# Substitutions in a minibinder against DsbH

The target is the disulfide bond reductase DsbH from Flavobacteriaceae.

Target sequence: MKKLLFLAAFFIGFSALAQEEVKLNWLTDFEEAKKISKKEKKPILIYFTGSDWCPPCKMLKEDFFYTKKFKKKSKNFVLVMADFPRRIDIITDAERQQNRKLAQKYNTKNKFPNLVAVNHKGKELDNIMSYNMMRNTNRHYKFLDKVLKNY

Starting binder sequence: QLQQPMQEFAEMFQWMIEEYQGEQQIELLEFYLNDLDNENWVSEMFTGGIDEDDEEYAQDAAEFEEFKAEMRPVFRQQLEEARAQQ

Predicted complex (target, then binder):
Amino acid sequence: MKKLLFLAAFFIGFSALAQEEVKLNWLTDFEEAKKISKKEKKPILIYFTGSDWCPPCKMLKEDFFYTKKFKKKSKNFVLVMADFPRRIDIITDAERQQNRKLAQKYNTKNKFPNLVAVNHKGKELDNIMSYNMMRNTNRHYKFLDKVLKNY
Amino acid sequence: QLQQPMQEFAEMFQWMIEEYQGEQQIELLEFYLNDLDNENWVSEMFTGGIDEDDEEYAQDAAEFEEFKAEMRPVFRQQLEEARAQQ
């Protein structure tokens, strides 16, 4: 059984495109994120994205999230992905319902991408909206530093 | 032809489109064409965060109109080709 599990993990490697988010610890359960945030004394970073339709979200993923600099900074946050795919098979119905509630509270202007920092009680601390053609991530790192400084 | 920043923007759309085939690609192209016609979110990549009274807004809105004019026929042709392959 244990050797078979290792072989199954090896075959899963051929589906590496589905594993893009494995390098970062993205949670999809906000209540769990709040528990971790309280225990570890870290702010929560909620990422509002459209994984199958949002080109600037994909670009921000490449320019910011999948970098060594972000990976290092990310250890100071509890990461939550709030995905809004058009396809029905990418997230569960429960996750879809949760993400709609999160957006009603934290993404009222319906901006994608949007990063919202909250505390363990769900109080909004700060946000950074949009990612335009300039592709400048300095705004994003200043946002992270400001959240951490004030936390 | 699109200028450099808009060309990179068009390439982002191609990245998304090329990740899918068949019905999923058709649905995505239909979504993009509908958005261009209704200005739901693509225009935000040009004018998002800019005050309508700002001088910069008019220039970026004009760039969006140019992008729309160039990309609509491209997306329509891609959609026709994807439908023909069904």

All structures and outcomes here come from computer predictions, not from measurements.

## 1. Position 5

The first candidate substitutes P to F at position 5, in binder helix 1, where proline rests against target M133. It ranks worse than the starting design, which remains the baseline. Its placement on the target is uncertain, so contacts cannot explain the drop.

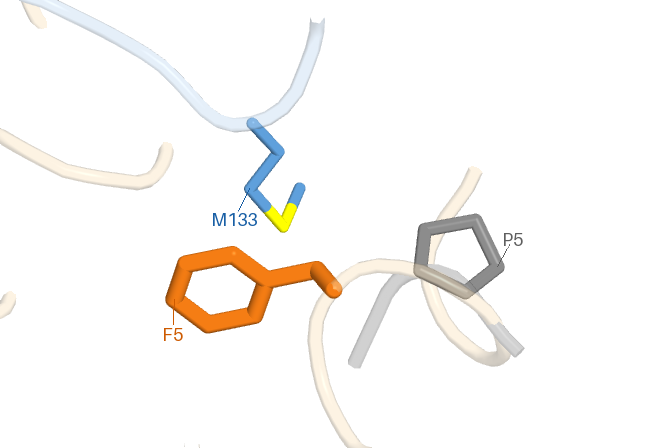
P to F at position 5, overlaid on the baseline pose, with the old side chain gray, the new one orange and target M133 blue. Each close-up shows one of several predicted models, with close polar atoms joined by dashes; some don't hold up in repeat predictions, and the text doesn't count them.

## 2. Position 9

Binder F9, a turn further along, also touches target M133. Substituting F to I at position 9 is predicted to be helpful and sets a new baseline. Isoleucine keeps the contact, and its smaller, branched shape may fit the methionine better.

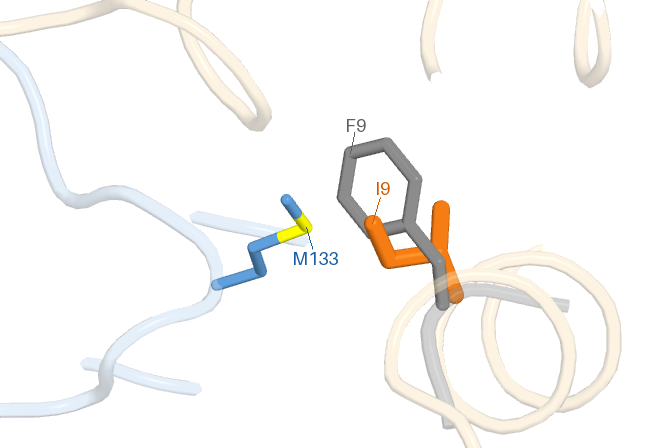
F to I at position 9, beside target M133.

## 3. Position 24

Next comes Q to E at position 24, in helix 2, where glutamine lies against target R87. The candidate scores below the baseline and is dropped. Glutamate finds no lasting partner, although binder M45 gains contact with target M59. A nearby opposite charge evidently does not guarantee a salt bridge.

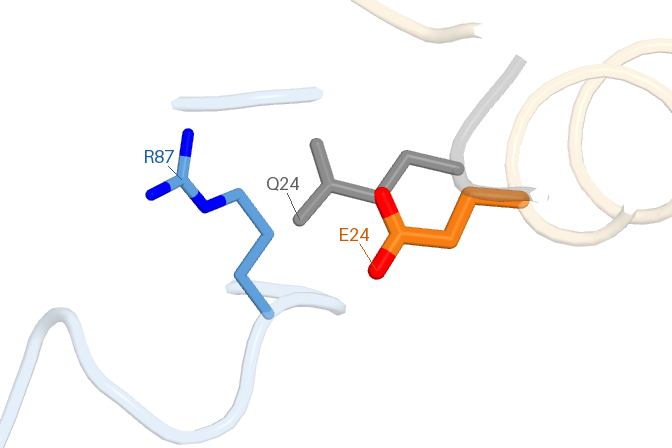
Q to E at position 24, with target R87.

## 4. Position 44

In helix 3, binder E44 forms a salt bridge with target K111 and a hydrogen bond to target S130. With E to L at position 44, the candidate ranks far worse. No reliable pose emerges, but leucine can form neither bond, a likely cause.

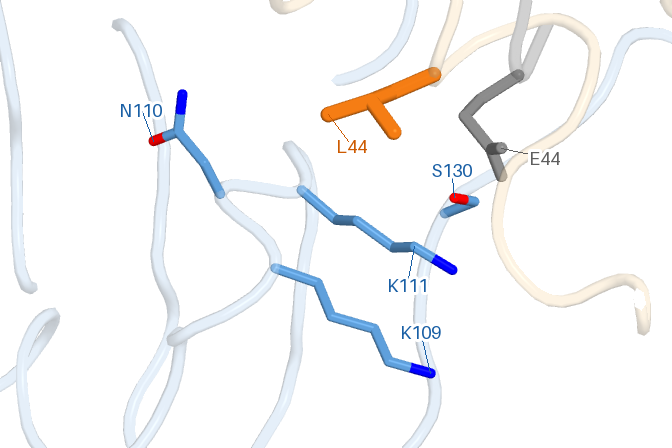
E to L at position 44, near target K111 and S130.

## 5. Position 46

Substituting F to Y at position 46 adds a hydroxyl to a helix 3 ring that touches target M133. This is predicted to be harmful. The new arrangement is uncertain, though a polar group may be costly to bury beside methionine.

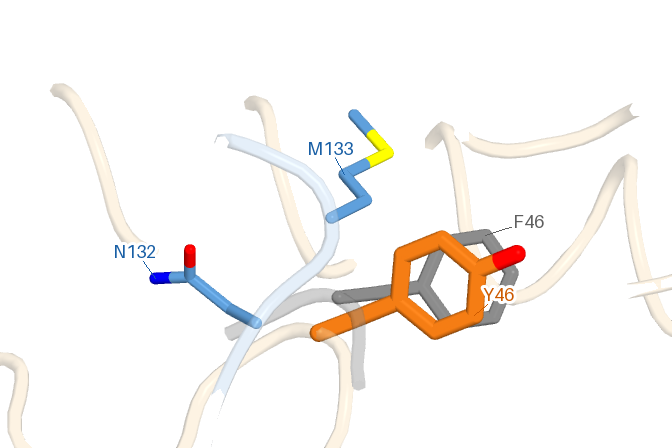
F to Y at position 46, with target N132 and M133.

## 6. Positions 15 and 63

This candidate pairs W to M at position 15 with E to Q at position 63. Binder W15, in helix 1, leans on target K58, while E63, in helix 4, grazes target M133. The pair scores above the baseline and is carried forward.

Binder M15 has no steady partner, Q63 settles against target M133, and binder E27 gains a salt bridge with target R86. Removing a charge beside methionine may help, but neither substitution can be credited alone.

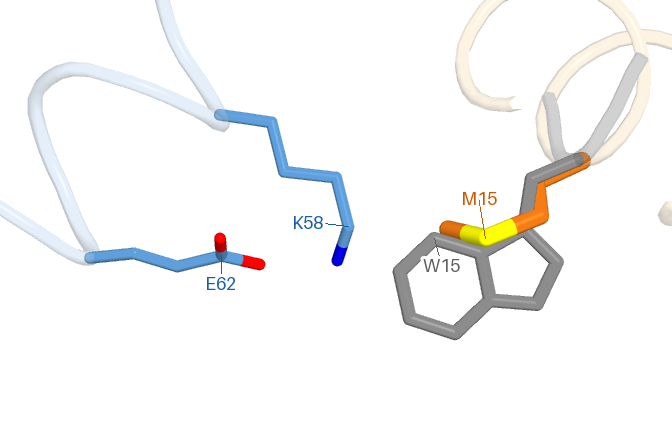
W to M at position 15, with target K58 and E62.

## 7. Position 60

Binder D60, in helix 4, only brushes target M133. Substituting D to Y at position 60 is predicted to stabilize the complex greatly, and this becomes the baseline. Tyrosine lies against both target M133 and M134, probably covering nonpolar surface that a short, charged aspartate cannot. Elsewhere, binder N40 gains hydrogen bonds to target K111 and the backbone of target N110.

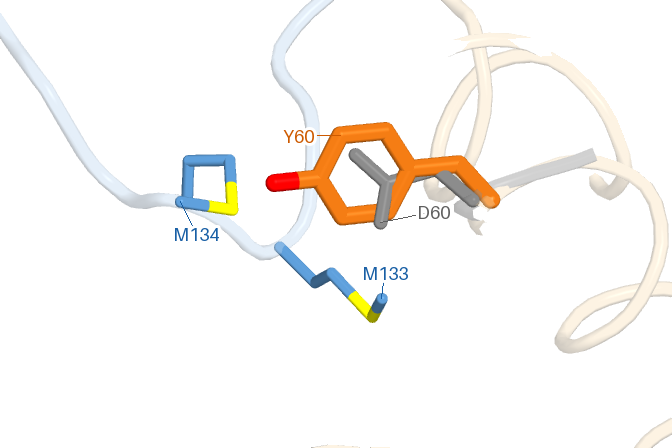
D to Y at position 60, beside target M133 and M134.

## 8. Positions 16 and 48

Here M to R at position 16 accompanies G to R at position 48. Binder M16, in helix 1, touches target D52, W53, C54, P55 and K58. The backbone of G48, in a binder loop, hydrogen-bonds to target N132.

The candidate scores far below the baseline and cannot be placed with confidence. Arginine might be repelled by target K58 or strain the glycine's loop, and the two effects cannot be separated.

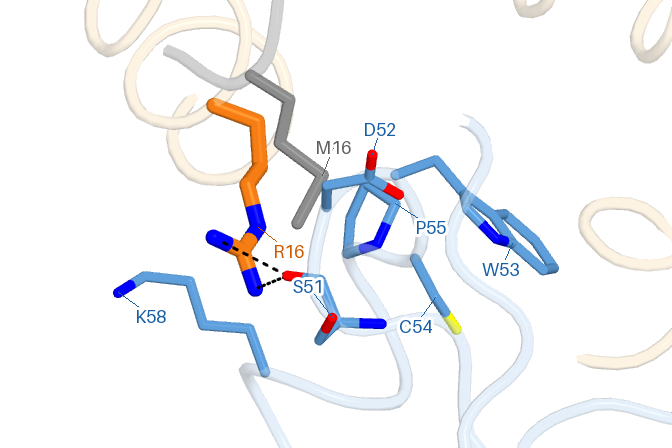
M to R at position 16, near target D52, W53, P55 and K58.

## 9. Positions 5 and 60

The substitutions are P to L at position 5 and Y to I at position 60. Binder P5 now just grazes target M133, while Y60 covers target M133 and M134. Together they rank far worse.

Leucine reaches target M133, but isoleucine holds neither methionine. Binder N40 loses its new hydrogen bonds and M16 leaves target K58, although binder E44 regains its salt bridge. Losing the ring at position 60 plausibly matters, given candidate 7.

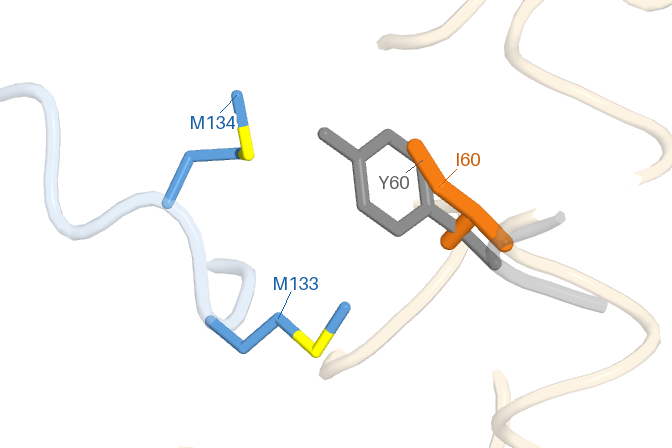
Y to I at position 60, with target M133 and M134.

## 10. Positions 27, 28 and 41

This candidate combines E to S at position 27, L to S at position 28 and W to S at position 41. In binder helix 2, E27 pairs with target R86 and L28 touches target W53. In helix 3, W41 sits against target W53, P55 and P56.

The set is predicted to destabilize the complex greatly. Binder S27 hydrogen-bonds to target R86, but S28 loses contact and S41 only skims the surface. Binder N40 loses its hydrogen bonds, while E44 regains its salt bridge. Serines are probably too small and polar to cover this nonpolar patch.

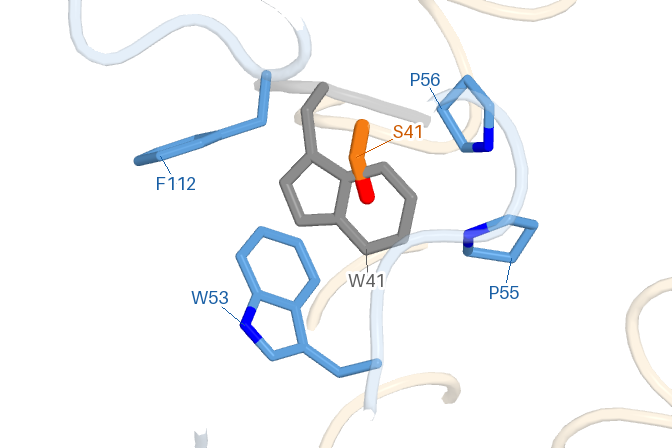
W to S at position 41, with target W53, P55, P56 and F112.

## 11. Positions 13, 41 and 60

Next are F to Y at position 13, W to L at position 41 and Y to F at position 60. Binder F13, in helix 1, touches target P55, W41 covers the tryptophan and proline patch, and Y60 meets the two target methionines. The candidate ranks far worse. Its pose is unresolved, so the cause is unclear, but keeping side chains broadly hydrophobic seems insufficient.

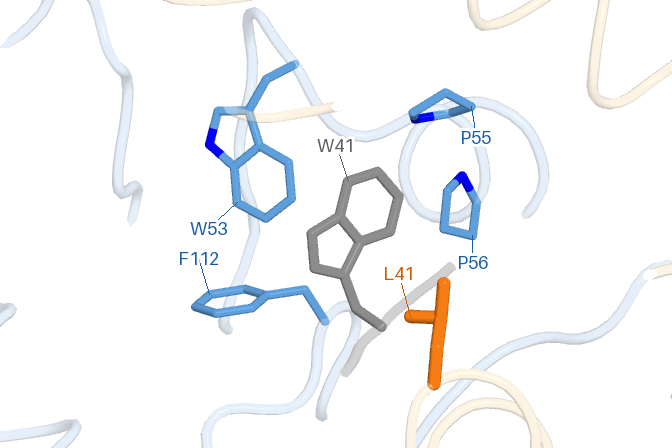
W to L at position 41, overlaid on the baseline pose, with target W53, P55, P56 and F112.

## 12. Position 63

Binder Q63 rests on target M133. Substituting Q to F at position 63 is predicted to be harmless but brings no clear gain, so the baseline stands. Phenylalanine keeps the contact, and binder P5 also settles against that methionine. The ring may simply do what glutamine already does.

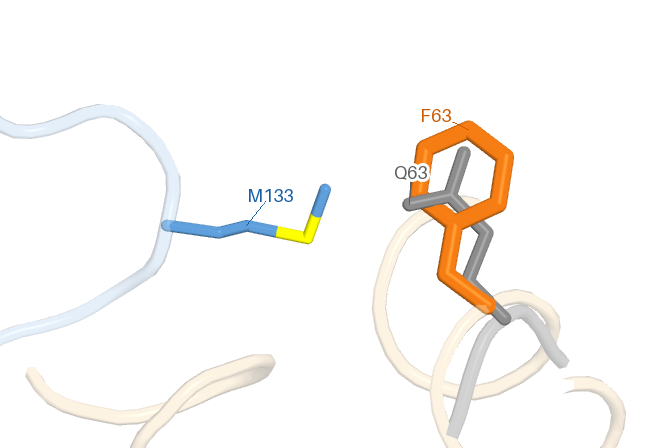
Q to F at position 63, beside target M133.

## 13. Positions 13, 44 and 60

This candidate carries F to V at position 13, E to D at position 44 and Y to F at position 60. On the target, the old residues touch P55, the K111 and S130 pair, and the two methionines, respectively. It scores far below the baseline, with no dependable pose. The shorter valine and aspartate may fail to reach their partners, though the lost tyrosine hydroxyl could also matter.

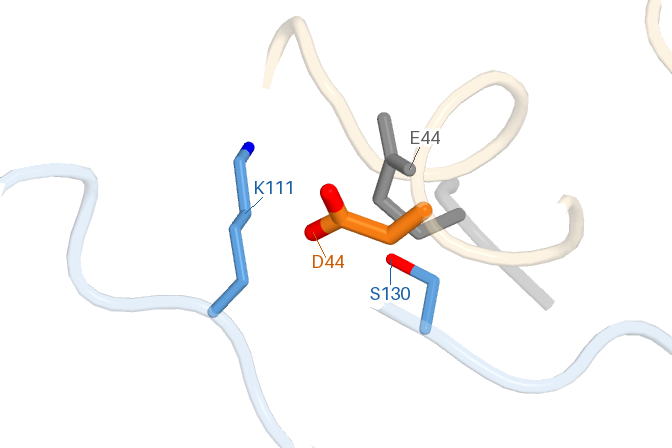
E to D at position 44, overlaid on the baseline pose, with target K111 and S130.

## 14. Position 24

The substitution Q to E at position 24 returns on the current baseline, where glutamine only grazes target R87. The candidate ranks about the same and is not kept. Glutamate's contact is just as faint, suggesting that charge alone offers little here.

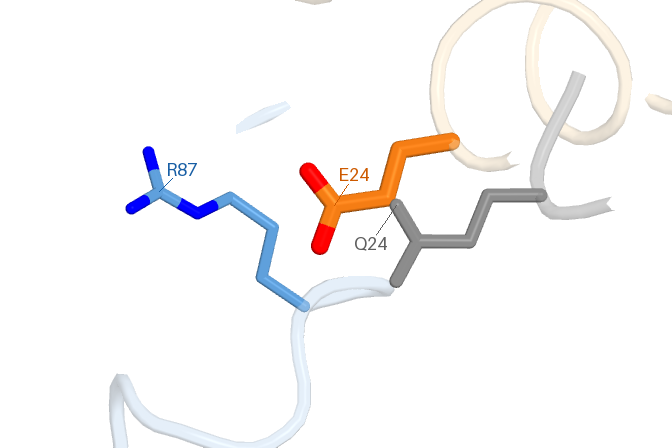
Q to E at position 24, near target R87.

## 15. Positions 24, 40 and 63

Now Q to E at position 24 joins N to G at position 40 and Q to F at position 63. Binder Q24 brushes target R87, and Q63 touches target M133. Binder N40, in helix 3, hydrogen-bonds to target N110 and K111.

The candidate ranks better and becomes the baseline. Binder E24 lies against target R87, F63 and P5 meet target M133, and G40 keeps only a backbone hydrogen bond to target K111. The other two substitutions are each neutral on the preceding baseline, so glycine or the combination may be responsible. The contacts do not settle which.

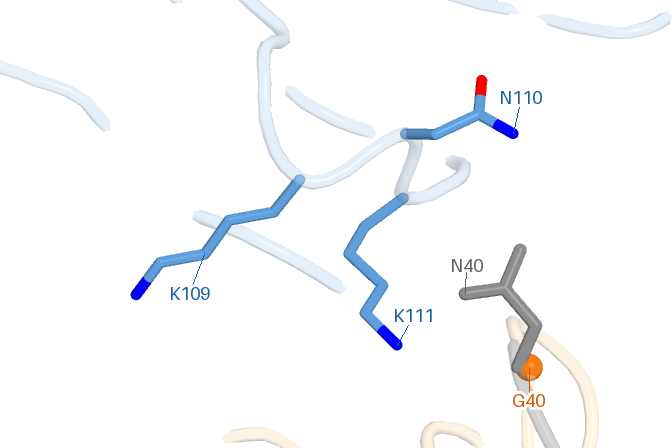
N to G at position 40, with target K109, N110 and K111.

## 16. Positions 27 and 32

Helix 2 receives E to Y at position 27 and Y to I at position 32. Binder E27 now scarcely reaches target R86, whereas Y32 lies against target W53 and hydrogen-bonds to its backbone. The pair is predicted to be very harmful.

Binder Y27 stays marginal, I32 makes no lasting contact and M16 leaves target K58, although binder E44 recovers its salt bridge. Losing both the ring and the hydroxyl at position 32 is a likely cause, though it is not tested alone.

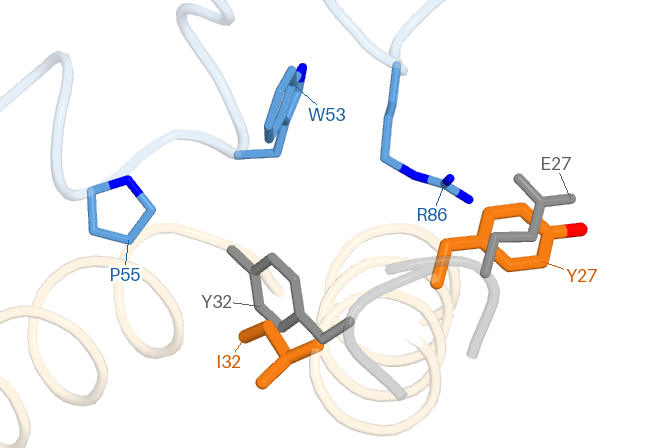
Y to I at position 32 and E to Y at position 27, with target W53, P55 and R86.

## 17. Position 45

Binder M45, in helix 3, covers target P55 and P56 and shares a backbone hydrogen bond with target M133. With M to S at position 45, the candidate scores far below the baseline. The hydrogen bond survives, but the proline contacts vanish. New contacts elsewhere, with target C54 and M59, apparently cannot make up for the long nonpolar side chain.

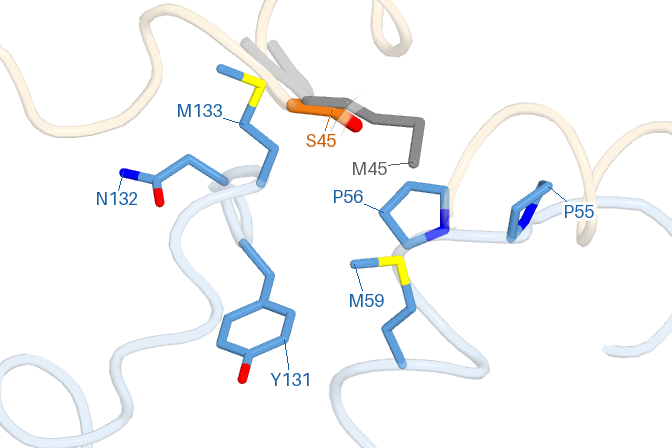
M to S at position 45, near target P55, P56 and M133.

## The best design and what DsbH favors

Candidate 15 is the overall best and ranks far better than the start, from which it differs by I9, M15, E24, G40, Y60 and F63.

Final binder sequence: QLQQPMQEIAEMFQMMIEEYQGEEQIELLEFYLNDLDNEGWVSEMFTGGIDEDDEEYAQYAAFFEEFKAEMRPVFRQQLEEARAQQ

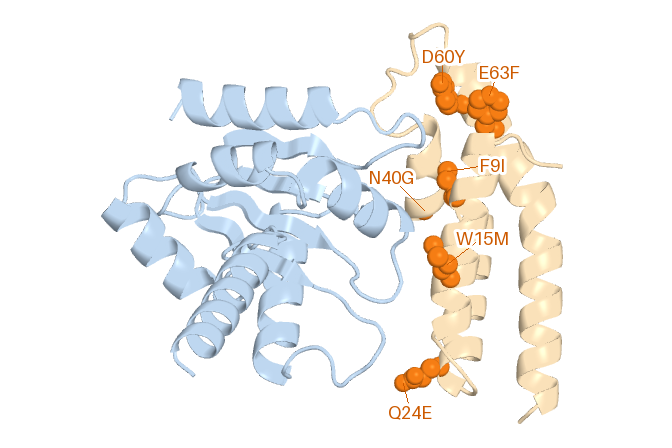
The final complex, with the target pale blue, the binder pale orange and side chains that differ from the start as orange spheres.

The predictions favor covering two nonpolar patches. Around target W53, P55 and P56, the binder uses large hydrophobic side chains: M12, F13, M16, L28, F31, Y32, W41 and M45. Of these, only M45 is tested alone. Around target M133 and M134, single substitutions favor isoleucine at binder position 9, phenylalanine at 46 and especially tyrosine at 60, while position 63 accepts glutamine or phenylalanine.

Polar contacts complete the modelled interface. Binder E44 reaches target K111 and S130, Y20 hydrogen-bonds to target D52, and Y32 to the backbone of target W53. The binder backbone adds hydrogen bonds at G40, M45 and G48.

The predictions disfavor phenylalanine at binder position 5, leucine at 44, serine at 45 and tyrosine at 46. They also weigh against combinations that shrink the large interface residues or put arginine at positions 16 and 48.